The site on this ASCH domain-containing protein from Oscillatoriales poses a problem of mixed chemistry. Nonpolar side chains from its strands, loops and a helical segment lie among acidic and basic residues, and a binder has to accommodate both kinds on one surface.

Target sequence: MPNVLLLSIRPKYANQLFKGTKKIELRRVRPRLVPGDIVVVYVSAPDKVLSGFFEVEDVIQDRPDILWYKVKDNAGIEKKDFNEYYEEAAVGYGICLKLIEHFEPPVTLQDLRAKWANFRPPQSYHYLTTSQFEHLKSIVQNKMEIMSEPYIN

Starting binder, a 65-residue minibinder: MSREGETPAERRRRWRRALLRLEWLYQKRQLRRSGRMSERDLREAERRLEAEYAERIARIDAEAQ

Modelled complex:
């Protein structure tokens, strides 16, 4: 079983997520997530940064017309964009999150590739193995240490 | 984004807390994934992880004093 989901989110929605105004991430394909799972957030172009993580509170599933009324206050999306995203979709999914944490400054794609040469940002998402997750944590920790001792680095 | 008015030391502590939370969540997830423990033993192990996490957070908070 995969341990951690690495999820790609567009800059507009990622900003809302880390500000706390967005608490539900919408998807067209069912993510293999359960309450308590960890999602690491990669913010797509033009940002191209690893920005933080959240804990999954729930994954809700419904027809788009019903899903809208469950998510409209927390998904950070206007109705017209929601309807376009789910055009011709029979089912939609909402990843409900809690405990959002922010890496600041974020870990850039350049930082990642310096220590993980074949790192590939997800187009939508992919799962990290245990060894990949430990590697990612070490890269984040190294970035934090560089920030605390700029003269040495 | 940088939080307005945050010193470098405060930012470093915030990052350290975030990494500890990430580690704690991951360890809890791994306990349940193993499938080798009773529900009672899982709850006990989770309580021990939480206590360890809380102790590490307290040490970071003490550094801010």

All structures and changes in binding described here are computed, and none is confirmed by measurement.

The binder meets the target through its first helix. Near one end, binder W15 lies against target F103, V140 and M144. In the middle, binder L22, L25 and Y26 cover the area around target I38, F53 and F133, and farther along, binder R29 and R33 reach target D37 and the N-terminus. Each trial is compared with the parent, the best design up to that point.

## Trial 1: positions 25 and 33

After L to R at position 25 and R to M at position 33, the binder is predicted to bind far more loosely. No reliable complex emerges. In the parent, L25 covers target I38, F53 and E55, and R33 hydrogen bonds to target M1 and N3. A charge on a largely nonpolar patch and the loss of hydrogen bond donors are both plausible costs.

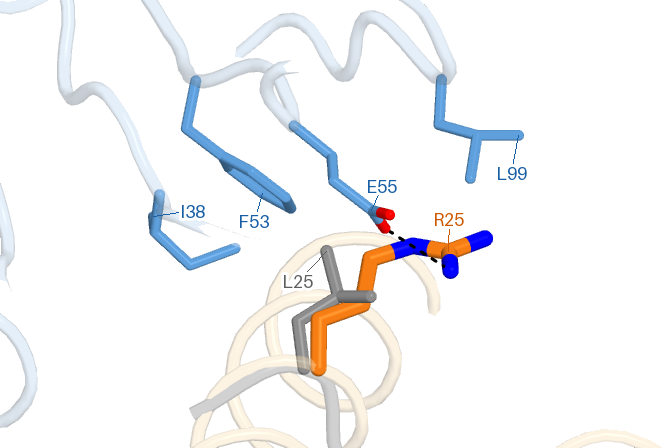
L to R at position 25 beside target I38, F53, E55 and L99, with the old side chain gray, the new one orange and target residues blue. Only one of the repeated predictions is pictured each time, with dashes for its possible hydrogen bonds; the discussion ignores those that don't recur across predictions.

## Trial 2: position 11

With R to I at position 11, predicted binding moves upward. Both side chains touch target M147, but isoleucine probably makes a better nonpolar partner for methionine. Binder W15 also reaches M147 while leaving target P105, and binder A18 meets target F103. This design becomes the parent.

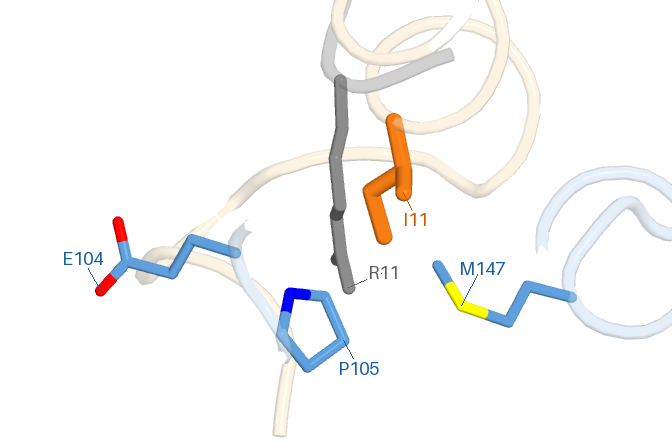
R to I at position 11, with target E104, P105 and M147.

## Trial 3: position 12

The replacement of R to Y at position 12 leaves predicted affinity about unchanged. Tyrosine rests on target M144 and S148 just as arginine does, suggesting that this contact needs no charge. The parent stays.

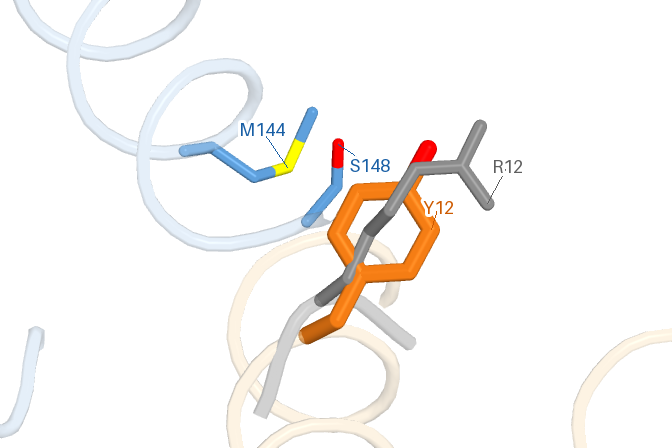
R to Y at position 12, with target M144 and S148.

## Trial 4: positions 18 and 26

The variant with A to R at position 18 and Y to S at position 26 is expected to bind much worse. Its placement on the target is uncertain. Arginine may crowd target F103, which alanine touches, while serine is too small to reproduce tyrosine's cover of target V4, I38 and F133. Either could account for the decline.

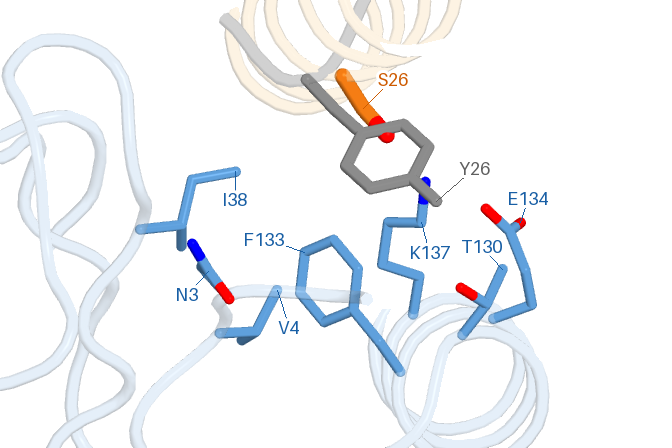
Y to S at position 26, with target V4, I38, T130 and F133.

## Trial 5: position 21

After R to E at position 21, the modelled binder holds more loosely. Arginine's salt bridge with target E101 disappears, and the glutamate sits near the like charge of target E55. The binder shifts, and its R14 pairs with E101 instead, but its W15 loses a hydrogen bond to the backbone of target E104. This acidic area appears to favor a positive partner.

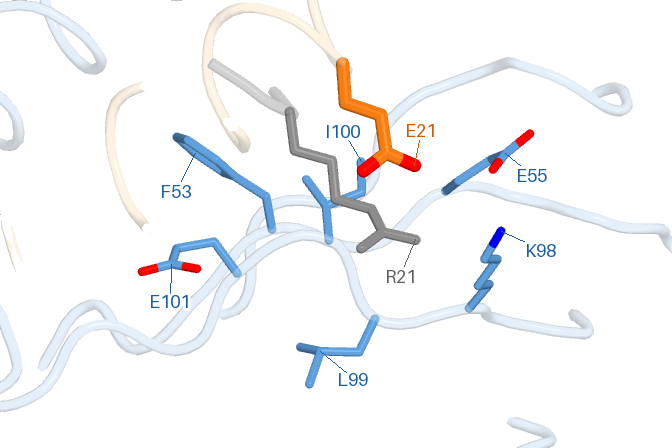
R to E at position 21, with target E55, L99, I100 and E101.

## Trial 6: positions 19 and 25

For L to E at position 19 with L to I at position 25, predicted binding falls sharply. Glutamate keeps leucine's contact with target M144 but loses V140 and Q141. Isoleucine keeps the old partners of position 25 and adds target L99. The contacts point toward the new charge at 19, although the effects are not separated.

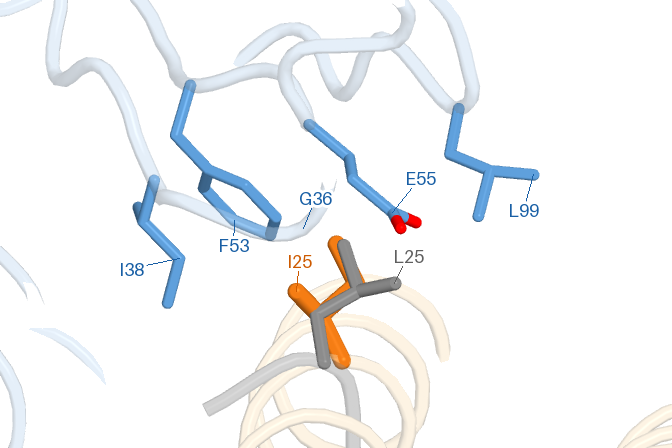
L to I at position 25, with target I38, F53, E55 and L99.

## Trial 7: positions 25 and 26

Together, L to P at position 25 and Y to I at position 26 severely compromise predicted affinity. The binder shifts: proline loses target I38 and F53, and isoleucine touches target P2 in place of V4, I38 and F133. Proline also lacks the backbone NH that a helix uses, so distortion may add to the lost packing.

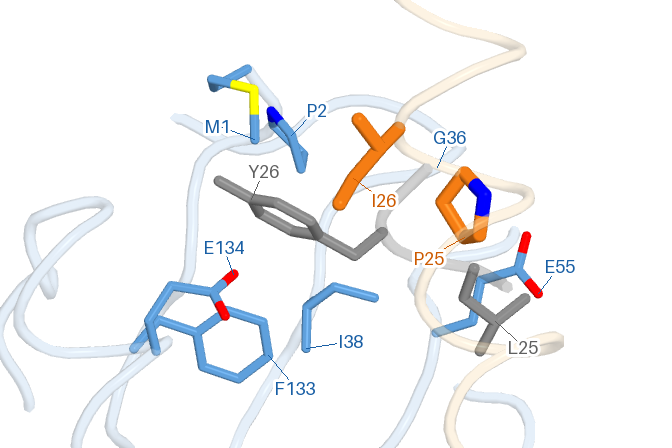
L to P at position 25 and Y to I at position 26, with target P2, G36, I38, E55 and F133.

## Trial 8: position 25

The variant with L to Y at position 25 is predicted to bind far worse. No dependable binding mode is found. Because this replacement stands alone, it shows that position 25 is sensitive in its own right. The space over target I38 and F53 probably suits leucine's shape better than a rigid ring.

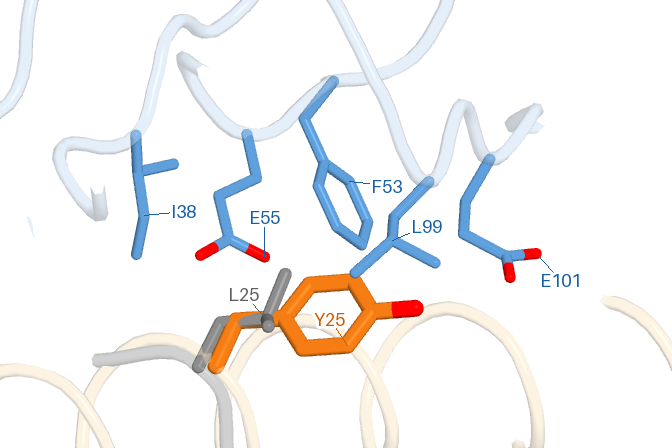
L to Y at position 25, with target I38, F53, E55 and L99.

## Trial 9: positions 18 and 29

After A to I at position 18 and R to L at position 29, the binder is expected to bind more tightly. Isoleucine extends alanine's contact with target F103 to F53 and E101. Leucine gives up the salt bridge with target D37 and settles against P2, N3 and I38, while binder K28 pairs with target E55. Broader nonpolar packing may outweigh the lost bridge, though neither replacement can be credited alone. Both pass into the new parent.

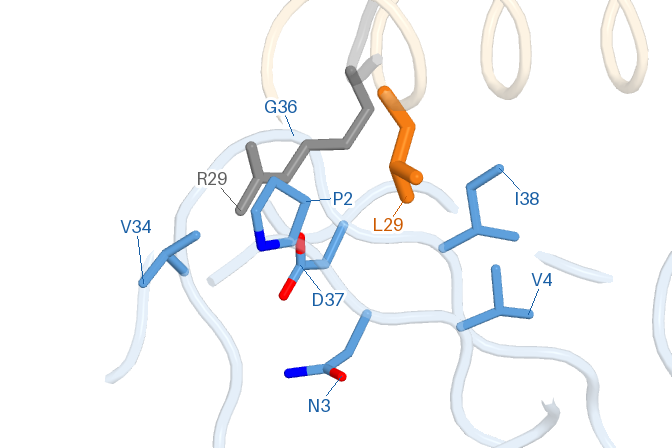
R to L at position 29, with target P2, N3, D37 and I38.

## Trial 10: position 26

With Y to I at position 26, predicted binding moves downward. Isoleucine retains target F133 but trades V4 and I38 for E134 and K137, and binder L29 also loses I38. Tyrosine's longer ring seems necessary to span the target's strands and helix.

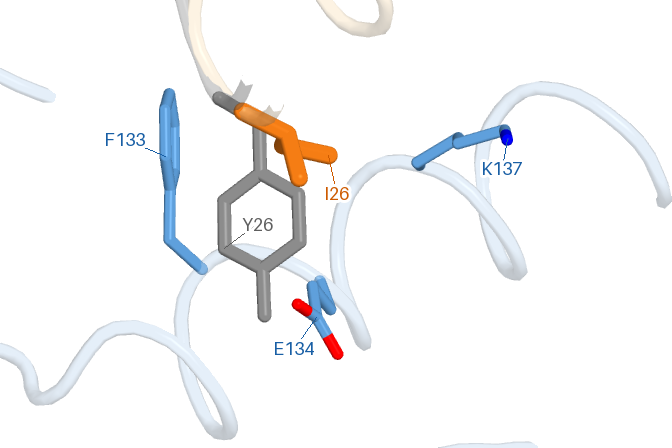
Y to I at position 26, with the old binder laid onto the new pose beside target F133, E134 and K137.

## Trial 11: positions 15 and 22

The replacements W to L at position 15 and L to I at position 22 greatly reduce predicted affinity. The complex can no longer be modelled with confidence. The parent's tryptophan spans target F103, V140, M144 and M147 and hydrogen bonds to the E104 backbone, a combination leucine is unlikely to match. Isoleucine's different branching could also disturb the fit of position 22 against target F53 and F133.

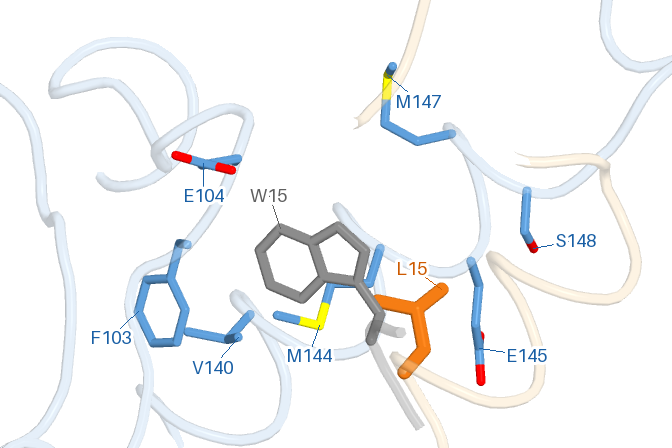
W to L at position 15, with target F103, E104, V140, M144 and M147.

## Trial 12: positions 14 and 33

The variant with R to W at position 14 and R to D at position 33 is computed to bind much worse. It has no well-defined position on the target. In the parent, R14 hydrogen bonds to the backbone of target E104, and R33 to target T130 and the P2 backbone. Both replacements remove a long, flexible donor, and either loss may matter.

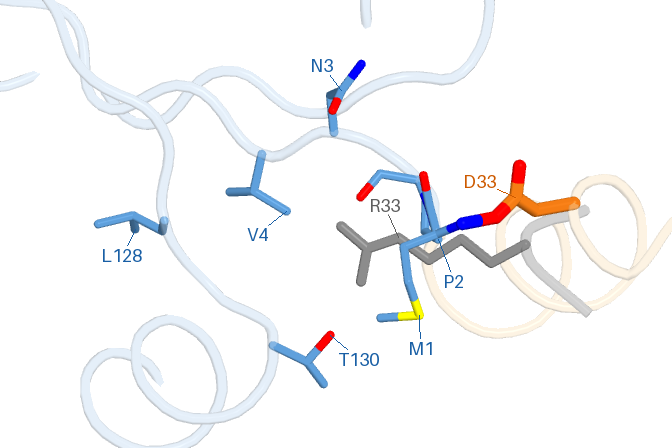
R to D at position 33, with target M1, P2, N3 and T130.

## Trial 13: positions 14 and 28

After R to K at position 14 and K to R at position 28, the binder is predicted to bind more loosely. Lysine exchanges a hydrogen bond to the backbone of target E104 for a salt bridge with that residue, and arginine preserves the bridge to target E55. Binder I11 and R12 lose interactions with target S148. Charge is conserved, and the contacts do not clearly explain the decline.

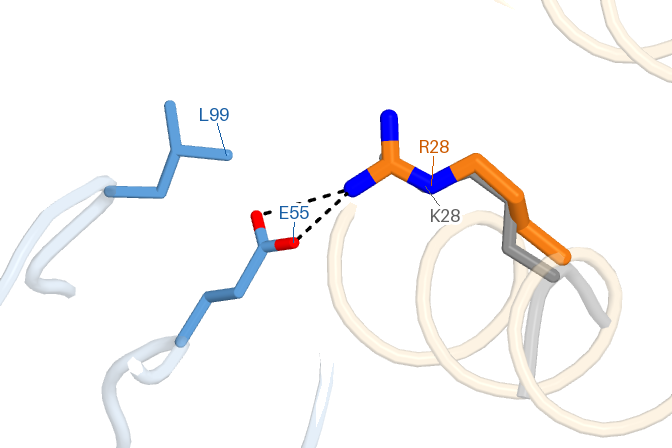
K to R at position 28, with target E55 and L99.

## Trial 14: positions 12 and 15

For R to L at position 12 with W to I at position 15, predicted binding drops steeply. Leucine still touches target S148 but cannot hydrogen bond to it. Isoleucine keeps only target M144 from tryptophan's broad footprint. Since position 12 tolerates tyrosine in trial 3, losing tryptophan is the likelier cause, though it is not isolated.

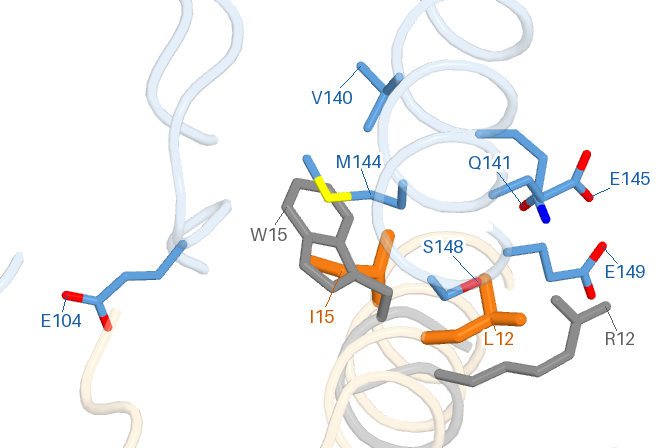
R to L at position 12 and W to I at position 15, with target E104, V140, M144 and S148.

## Trial 15: position 1

The replacement of M to Q at position 1 has little effect on predicted affinity. Neither side chain at this loop end of the binder makes lasting contact with the target. The parent stays.

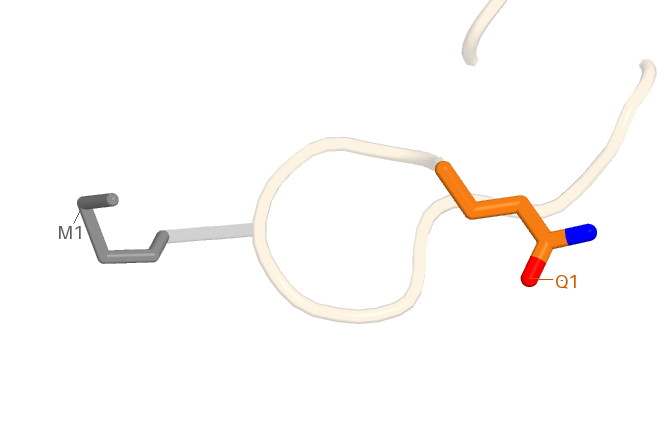
M to Q at position 1, with the old binder laid onto the new pose and no target residue near enough to draw.

## Trial 16: positions 21 and 22

The variant with R to Y at position 21 and L to W at position 22 is expected to bind far worse. No credible complex is obtained. Tyrosine cannot supply arginine's salt bridge with target E101, and tryptophan may be too large for leucine's place against target F53, F133 and K137.

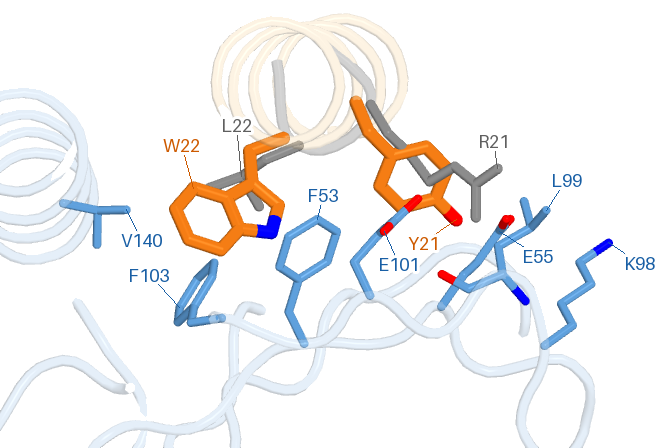
R to Y at position 21 and L to W at position 22, with the variant laid onto the earlier pose beside target F53, L99, E101 and V140.

## Trial 17: positions 18 and 23

After I to V at position 18 and E to M at position 23, modelled binding is looser. The shorter valine retains target F53 and F103 but no longer reaches E101. Methionine touches target K137 without glutamate's salt bridge. Either loss could contribute.

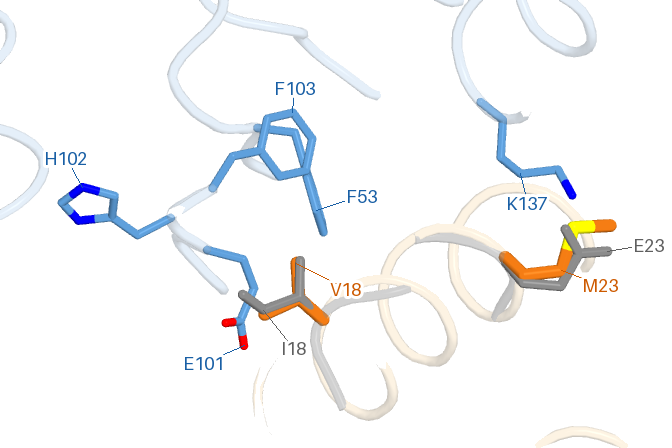
I to V at position 18 and E to M at position 23, with target F53, E101, F103 and K137.

## Trial 18: position 28

With K to Q at position 28, predicted binding falls sharply. The salt bridge with target E55 is lost, and glutamine finds no stable partner. Binder R12 also loses its hydrogen bond to target S148. A positive charge at 28 appears important in this parent.

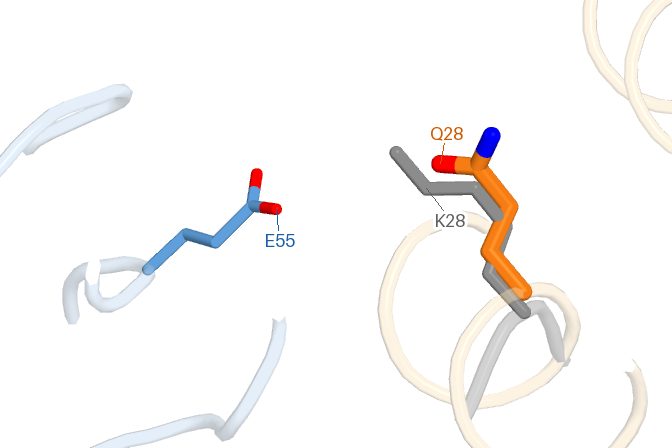
K to Q at position 28, with target E55.

## Trial 19: positions 19 and 46

Together, L to F at position 19 and E to F at position 46 boost predicted affinity. Phenylalanine at 19 keeps leucine's contacts with target V140, Q141 and M144 and adds K137. Elsewhere, binder R32 gains a hydrogen bond to the backbone of target P35. Position 46, on the second helix, has no persistent target contact before or after. Wider packing at 19 is the more direct explanation, but an indirect effect of 46 remains possible. Both replacements are kept.

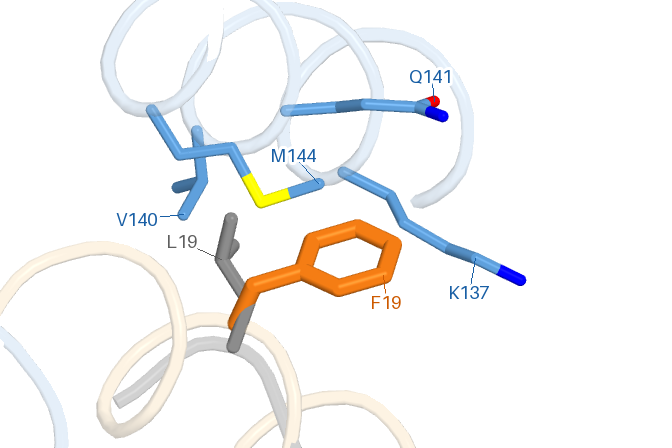
L to F at position 19, with target K137, V140, Q141 and M144.

## The resulting design

The design from trial 19 is the best overall, with I11, I18, F19, L29 and F46 as its replacements. It is predicted to bind far better than the starting binder, and its interface is modelled with confidence.

Final sequence: MSREGETPAEIRRRWRRIFLRLEWLYQKLQLRRSGRMSERDLREAFRRLEAEYAERIARIDAEAQ

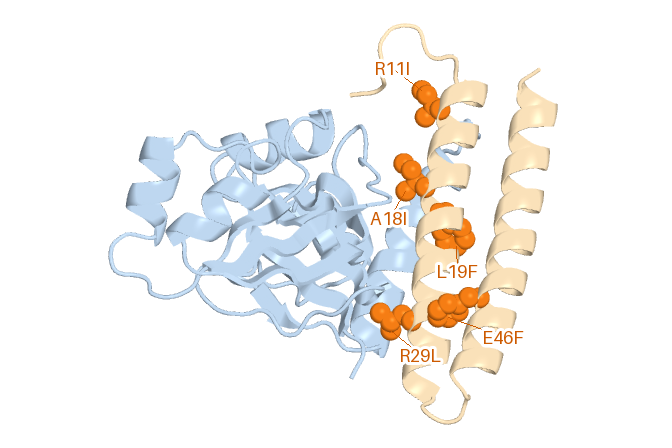
The final complex, with the target pale blue, the binder pale orange and side chains that differ from the start as orange spheres.

## What the target asks of a binder

The predictions favor a continuous nonpolar stripe along one binder helix. Against the target's helical segment, from K137 to M147, it consists of isoleucine at 11, tryptophan at 15 and phenylalanine at 19, with the tryptophan also hydrogen bonding to the backbone of target E104. Around target I38, F53, F103 and F133, it continues with isoleucine at 18, leucines at 22, 25 and 29, and tyrosine at 26. The evidence is most direct for 11, 25 and 26, since the others change only in pairs.

Beside the stripe, the predictions favor complementary charges: binder R21 facing target E101, and binder K28 facing target E55. Arginines at 14 and 33, which hydrogen bond to the target backbone, also appear worth keeping. Positions 1 and 12 each tolerate a replacement made alone.

They disfavor an acid at 21, loss of the charge at 28, a bulky ring at 25 and a shorter side chain at 26. With less certainty, they also argue against shrinking position 15, enlarging position 22, or putting proline or new charges into the nonpolar stripe.